# A helical minibinder against a Moraxellaceae CPCC domain protein

The starting design was a 69-residue minibinder that laid two helices across strands and loops of its target, a cysteine-rich CPCC domain-containing protein from Moraxellaceae.

Target: MHNNMLHTCRICGYFDETIFPWGDDGKTPTFEICPCCNVEFGYEDIQISSIVKYREKWMNSEKFNSSEKYLKQLDNISSQYFM

Starting design: SEEEEDERRLRRLLREENALHQELMELLAKIQNDGGSDETMSEFERKLREMREVKKKMRAVMARLAAYQ

Folding the sequences together gives this model.
């Protein structure tokens, strides 16, 4: 398993080596809050449909603001969480 | 000392976090196996709020402990 996936928010691609959204096994949510998109790991990010819906909401929010940083951040997300 | 009190608070909060984490995992498994009845979803969301409060308190205590150093 790639270490970067274990440290990456499924919604927005936020990455930090100190976070484990779904634990060190990728299956055990930590119930922490993503500092970027505010999703709660283990709540809104379980089902692919919920992930896509939350991401659409976040990308349409003023927080996203079409910044190049956030668009590039989406590249961190595993393709399985896009559809 | 204040530092010793905060160390005791952190140990207590860690125990609370672990208990809440186990409760949340049990509720999540129930939701995944049986679907999320209104009652089960309400309990899950209530426990999530409790977990957020515990984590907030832990962050405050850890910040104070770091400041004593």
């Amino acid at each position: 398993m790639h270490n970067n996936m274990l440290h990456t928010c499924r919604i927005c691609g936020y990455f930090d080596e100190t976070i484990f959204p779904w634990g060190d096994d990728g299956k055990t949510p930590t119930f922490e809050i993503c500092p970027c998109c505010n999703v709660e790991f283990g709540y809104e990010d379980i089902q692919i449909s919920s992930i896509v819906k939350y991401r659409e909401k976040w990308m349409n929010s003023e927080k996203f603001n079409s910044s190049e940083k956030y668009l590039k951040q989406l590249d961190n997300i595993s393709s399985q969480y896009f559809m | 000392s204040e530092e010793e009190e905060d160390e005791r608070r952190l140990r207590r909060l860690l125990r609370e976090e672990n208990a809440l984490h186990q409760e949340l995992m049990e509720l999540l498994a129930k939701i995944q196996n049986d679907g999320g009845s209104d009652e089960t979803m309400s309990e899950f969301e209530r426990k999530l709020r409790e977990m957020r409060e515990v984590k907030k308190k832990m962050r405050a205590v850890m910040a104070r402990l770091a400041a004593y150093q």

On helix 1, His21, Leu24 and Met25 gathered around target Phe31. On helix 2, Phe44 and Leu48 spanned target Phe31 and Tyr43, while Glu45, Arg52 and Lys55 made polar contacts. All structures were predicted, and every effect reflects a computed score for the interface rather than a measurement. Each mutant was compared with its parent, the best design up to that point.

## Polar contacts of helix 2

The first mutant had isoleucine in place of Leu24, alanine in place of Met41 and arginine in place of Glu45. Leu24 had touched target Phe31, Met41 had no regular partner, and Glu45 had hydrogen-bonded to target Tyr43. The set was predicted to destabilize the complex greatly. No reliable binding mode emerged, and no single substitution could be blamed.

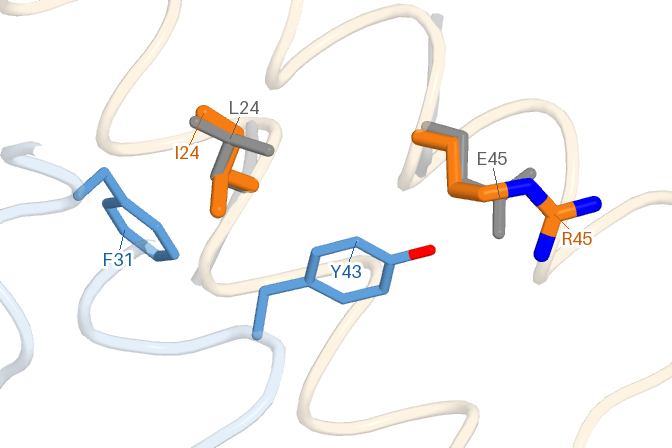
Arginine in place of Glu45 and isoleucine in place of Leu24, overlaid on the parent's pose, with old side chains gray, new ones orange, and target Phe31 and Tyr43 blue. Throughout, dashed lines are the polar contacts of just the one model drawn; the text follows the consensus of the predictions, so the two can differ.

Leucine went in place of Lys55, which had formed a salt bridge with target Glu32 and a hydrogen bond to the backbone of target Thr30. By the score, this mutant was far inferior, and its placement was uncertain. Leucine can make neither bond, and this particular parent may have depended on them.

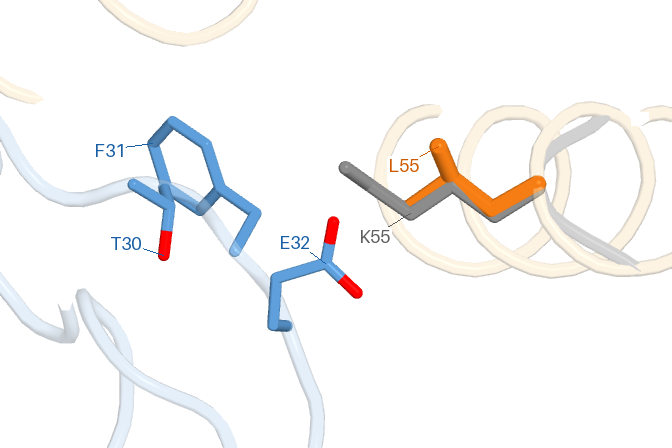
Leucine in place of Lys55, overlaid on the parent's pose beside target Thr30, Phe31 and Glu32.

Next came leucine in place of Glu45, the partner of target Tyr43. A large destabilization was predicted, with no dependable pose. The tyrosine hydroxyl probably favors a hydrogen-bond acceptor here, which neither leucine nor the earlier arginine supplied.

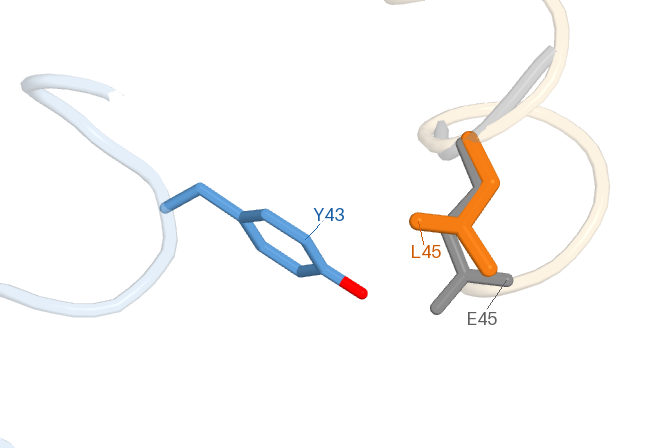
Leucine in place of Glu45, overlaid on the parent's pose beside target Tyr43.

## The hydrophobic center and its flanks

Phenylalanine was put in place of Leu28, which had only grazed target Pro29, Gly42 and Ile46. This was predicted to stabilize the complex, and the mutant became the parent. The ring rested against target Trp22, Pro29 and Ile46, apparently filling space that leucine had left open. Binder Arg52 also reached target Ile33, while binder Lys55 lost its hydrogen bond.

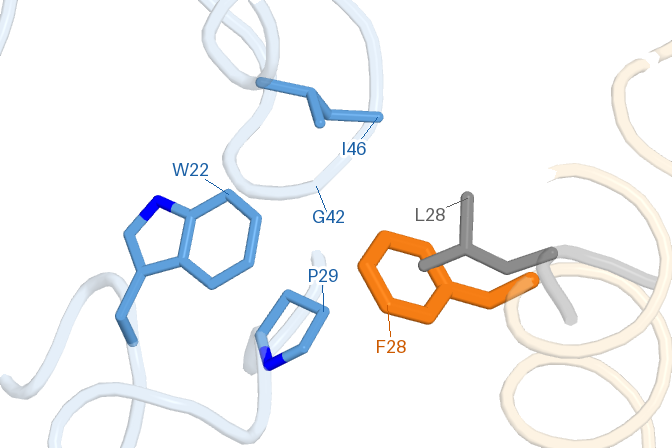
Phenylalanine in place of Leu28, with target Trp22, Pro29, Gly42 and Ile46.

Leucine in place of Phe28 was then combined with lysine in place of Glu45 and phenylalanine in place of Leu48, which had contacted target Phe31, Glu40 and Tyr43. The mutant scored as far inferior and could not be placed reliably. Losing the ring, losing the acceptor for target Tyr43 and crowding the center could each have contributed.

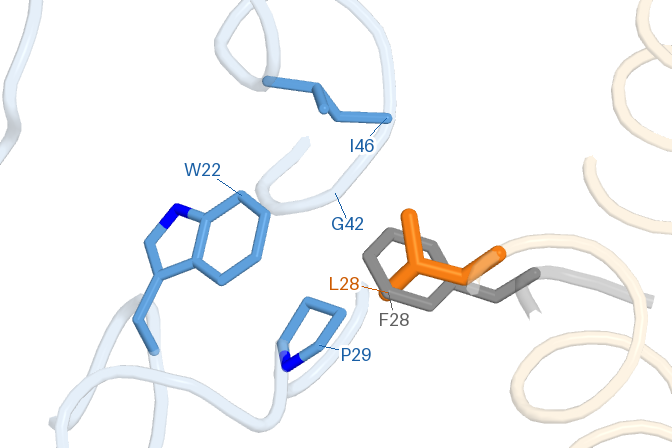
Leucine in place of Phe28, with target Trp22, Pro29, Gly42 and Ile46.

Lysine went in place of Glu17, which had sat near the like charge of target Glu32. The substitution was predicted to destabilize the complex severely, leaving no trustworthy pose. One possibility is that two binder lysines, 17 and 55, put too much positive charge around one carboxylate.

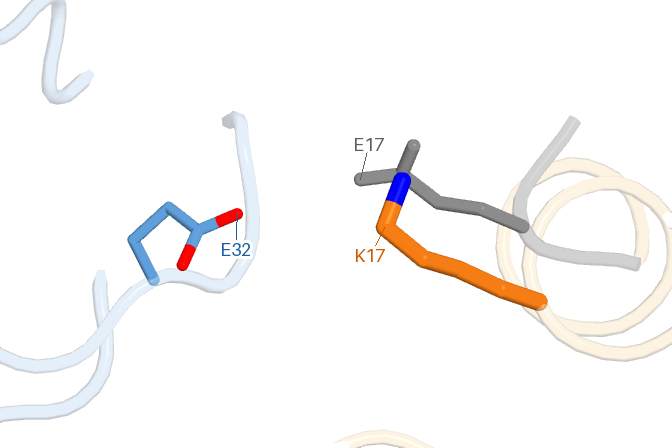
Lysine in place of Glu17, with target Glu32.

Another mutant carried glutamine in place of Leu24, asparagine in place of Phe44 and glycine in place of Lys55. The first two had covered target Phe31, and the lysine had paired with target Glu32. It was far inferior by the score, with an unresolved binding mode. Polar amides likely suited the aromatic surface poorly, and glycine may have loosened the helix.

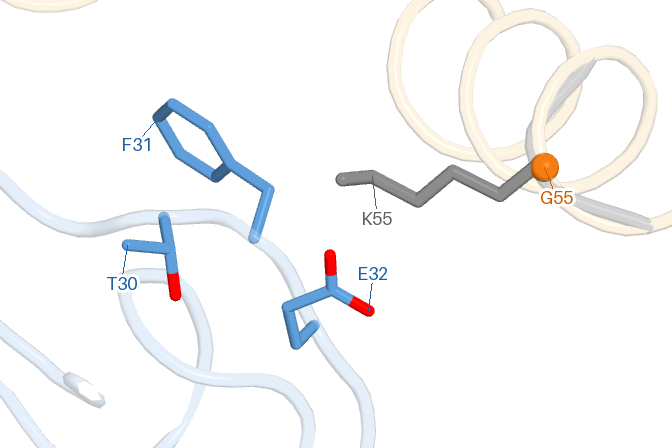
Glycine in place of Lys55, overlaid on the parent's pose beside target Thr30, Phe31 and Glu32.

Serine in place of His21 came with glutamine in place of Arg52. The histidine had hydrogen-bonded to the backbone of target Pro29, and the arginine had formed a salt bridge with target Glu40. The prediction was a much less stable complex. The binder changed pose, with Ser21 unengaged and Gln52 against target Ser79 and Phe82, suggesting that one or both original residues had helped fix its position.

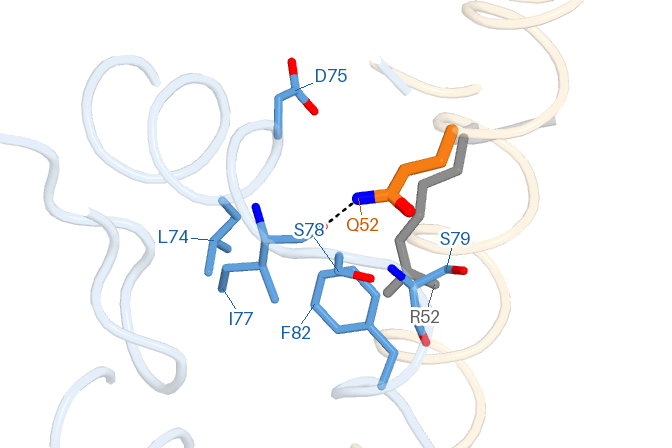
Glutamine in place of Arg52, with the parent overlaid on the mutant's pose near target Leu74, Asp75, Ile77, Ser78, Ser79 and Phe82.

## The Glu32 edge of the target and the surrounding binder surface

Isoleucine in place of Glu3 and alanine in place of Arg11, both off the interface, accompanied leucine in place of Lys55, the partner of target Glu32. Predicted stability was essentially unchanged, so the parent stayed. Leu55 still touched that glutamate, binder Glu17 no longer lay close to it, and binder His21 gained target Thr30. Phe28 may have made the salt bridge dispensable, although the accompanying substitutions clouded that comparison.

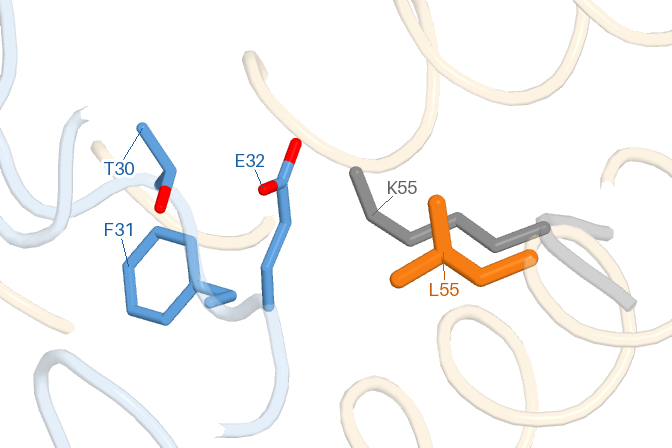
Leucine in place of Lys55, with target Thr30, Phe31 and Glu32.

Glutamate was tried in place of Asp34, which had no lasting target contact. The mutant scored about level with the parent. The longer side chain kept its charge and likewise found no partner.

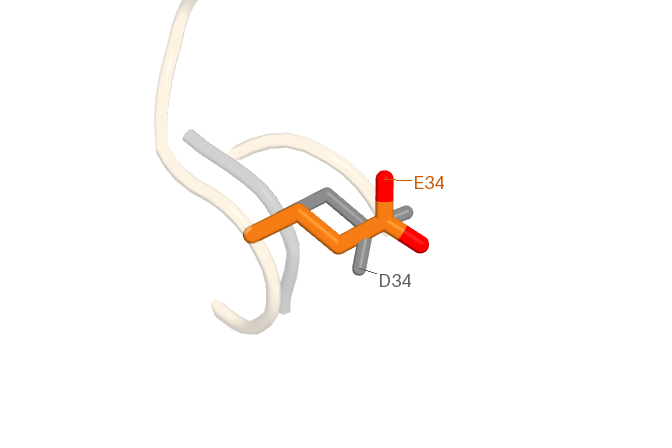
Glutamate in place of Asp34, with no target residue nearby.

Aspartate went in place of Met41, which in this parent had brushed target Tyr43. This was predicted to destabilize the complex sharply, and no clear pose remained. So light a contact hardly explained the loss, though a charge beside the hydrophobic center may have been costly.

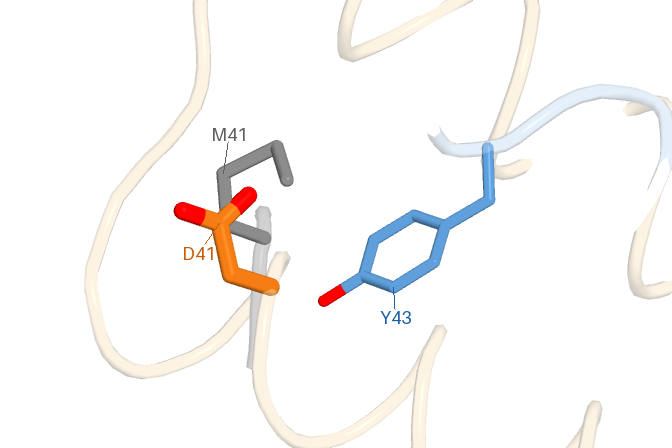
Aspartate in place of Met41, with target Tyr43.

Glutamine in place of Met25, alanine in place of Leu48 and methionine in place of Lys55 arrived together. Met25 had lain against target Thr28, Pro29 and Phe31, Leu48 against target Phe31, Glu40 and Tyr43, and Lys55 against target Glu32. The result was far inferior by the score and lacked a settled pose. Since this parent had tolerated leucine at 55, thinner nonpolar cover at 25 or 48 seemed the likelier cause.

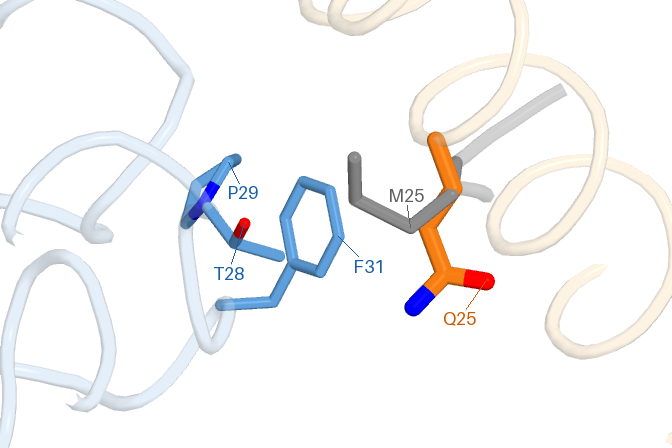
Glutamine in place of Met25, with target Thr28, Pro29 and Phe31.

Isoleucine in place of Glu3 and arginine in place of Tyr68 altered the binder's ends, neither of which had engaged the target. No appreciable change in stability was predicted. Both new side chains also stayed clear.

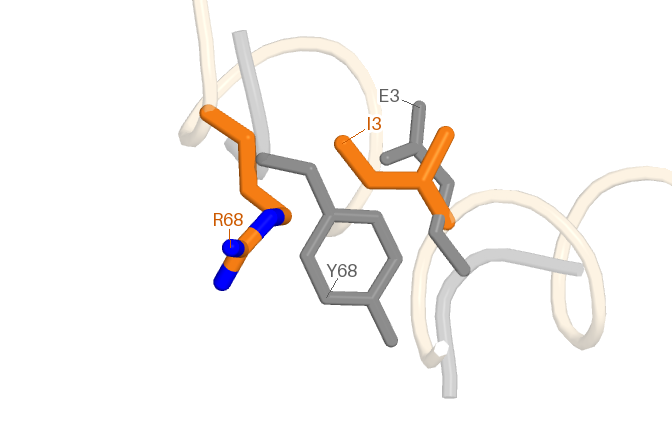
Isoleucine in place of Glu3 and arginine in place of Tyr68, with no target residue nearby.

Alanine in place of Gln22 and lysine in place of Arg46, both without target partners, joined leucine in place of the salt-bridging Lys55. The mutant was comparable by the score and was not kept. Again Leu55 touched target Glu32 while binder Glu17 was no longer near it, so reduced repulsion may have offset the missing salt bridge.

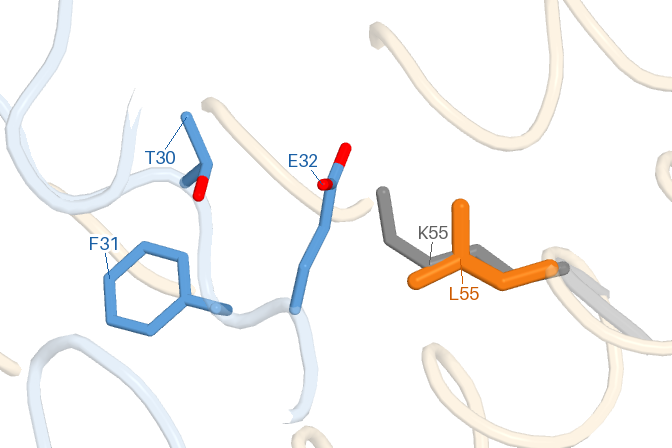
Leucine in place of Lys55, beside target Thr30, Phe31 and Glu32.

## Outer helix faces and the interface rim

Alanine in place of Arg11 was paired with asparagine in place of Ala29, at positions with no consistent target contact. The mutant was superior by the score and became the parent. Neither new residue engaged the target, so the contacts did not explain the gain.

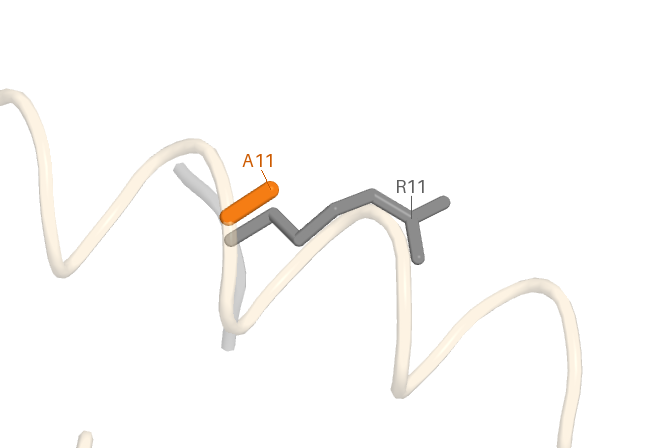
Alanine in place of Arg11, with no target residue nearby.

Alanine went in place of Ser42, another residue outside the interface. Predicted stability stayed about the same, consistent with the alanine also finding nothing to touch.

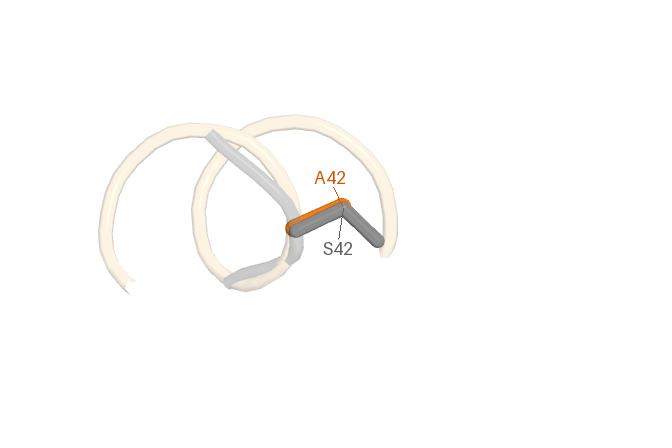
Alanine in place of Ser42, with no target residue nearby.

Lysine in place of Glu17, proline in place of Glu26 and leucine in place of Lys55 were combined. Glu17 and Lys55 had flanked target Glu32, while Glu26 had no partner. The set was predicted to stabilize the complex and was carried forward. Lys17 now made the salt bridge, and Leu55 lay against target Glu32 and Ile33. Binder Phe28 added target Phe31 and Gly42, binder His21 added target Thr30, and binder Leu48 lost target Glu40. Lys17 had fared badly alongside Lys55, so moving the positive charge seemed preferable to doubling it. Proline can bend a helix, but its contribution was not isolated.

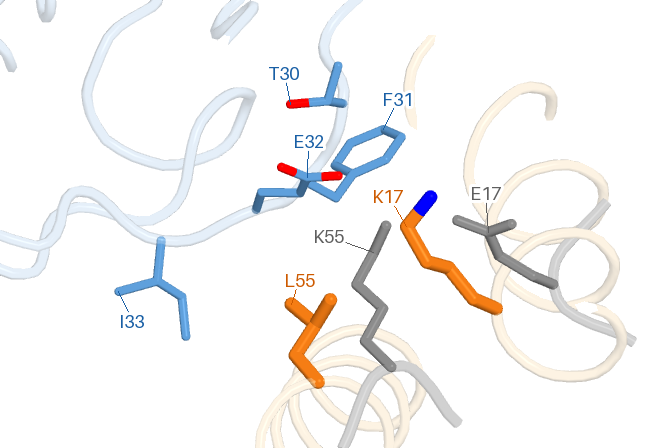
Leucine in place of Lys55 and lysine in place of Glu17, with target Thr30, Phe31, Glu32 and Ile33.

Alanine in place of Gln22, valine in place of Thr40 and histidine in place of Lys47 changed residues that had not held the target. The score barely moved, the new residues remained unengaged, and the parent was retained.

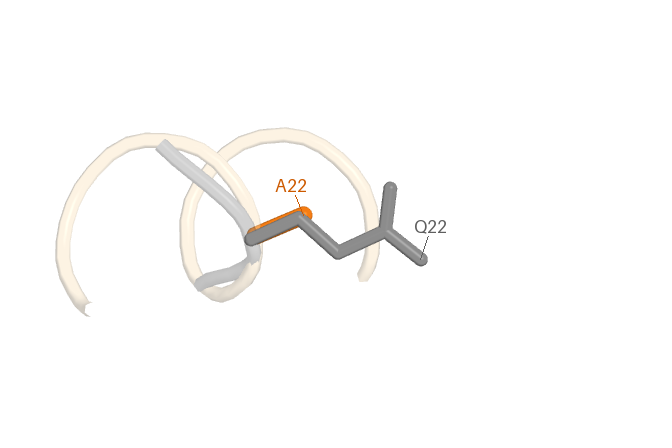
Alanine in place of Gln22, with no target residue nearby.

## The whole interface

The best design carried Ala11, Lys17, Pro26, Phe28, Asn29 and Leu55. It was far superior to the start by the score, and its interface was predicted with confidence.

Final design: SEEEEDERRLARLLREKNALHQELMPLFNKIQNDGGSDETMSEFERKLREMREVLKKMRAVMARLAAYQ

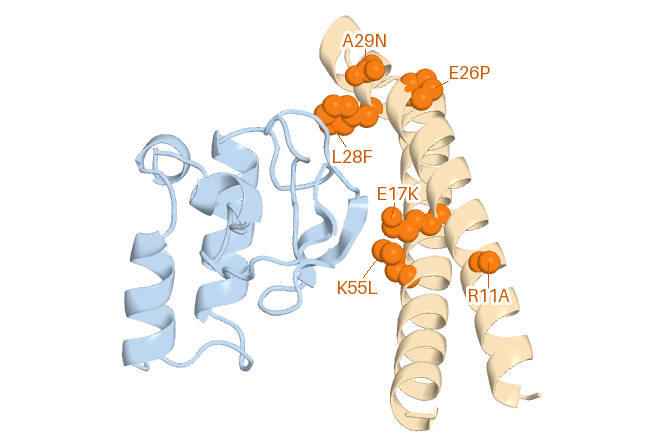
The final complex, with the target pale blue, the binder pale orange and side chains that differ from the start as orange spheres.

The predictions favored nonpolar side chains at binder positions 24, 25, 44 and 48 around target Phe31 and Tyr43, plus an aromatic ring at 28 reaching target Trp22, Pro29 and Ile46. Around this center, they favored an acceptor at 45 for target Tyr43, along with histidine at 21 for the backbone of target Pro29 and arginine at 52 for target Glu40, a pair only tested together. Target Glu32 was best served by a single lysine, at binder position 17, with leucine at 55, a combination seen only alongside binder Pro26.

Most changes away from the interface mattered little. The predictions argued against lysines at both 17 and 55, aspartate at 41, loss of the acceptor at 45, and combinations that made the hydrophobic center smaller or more polar.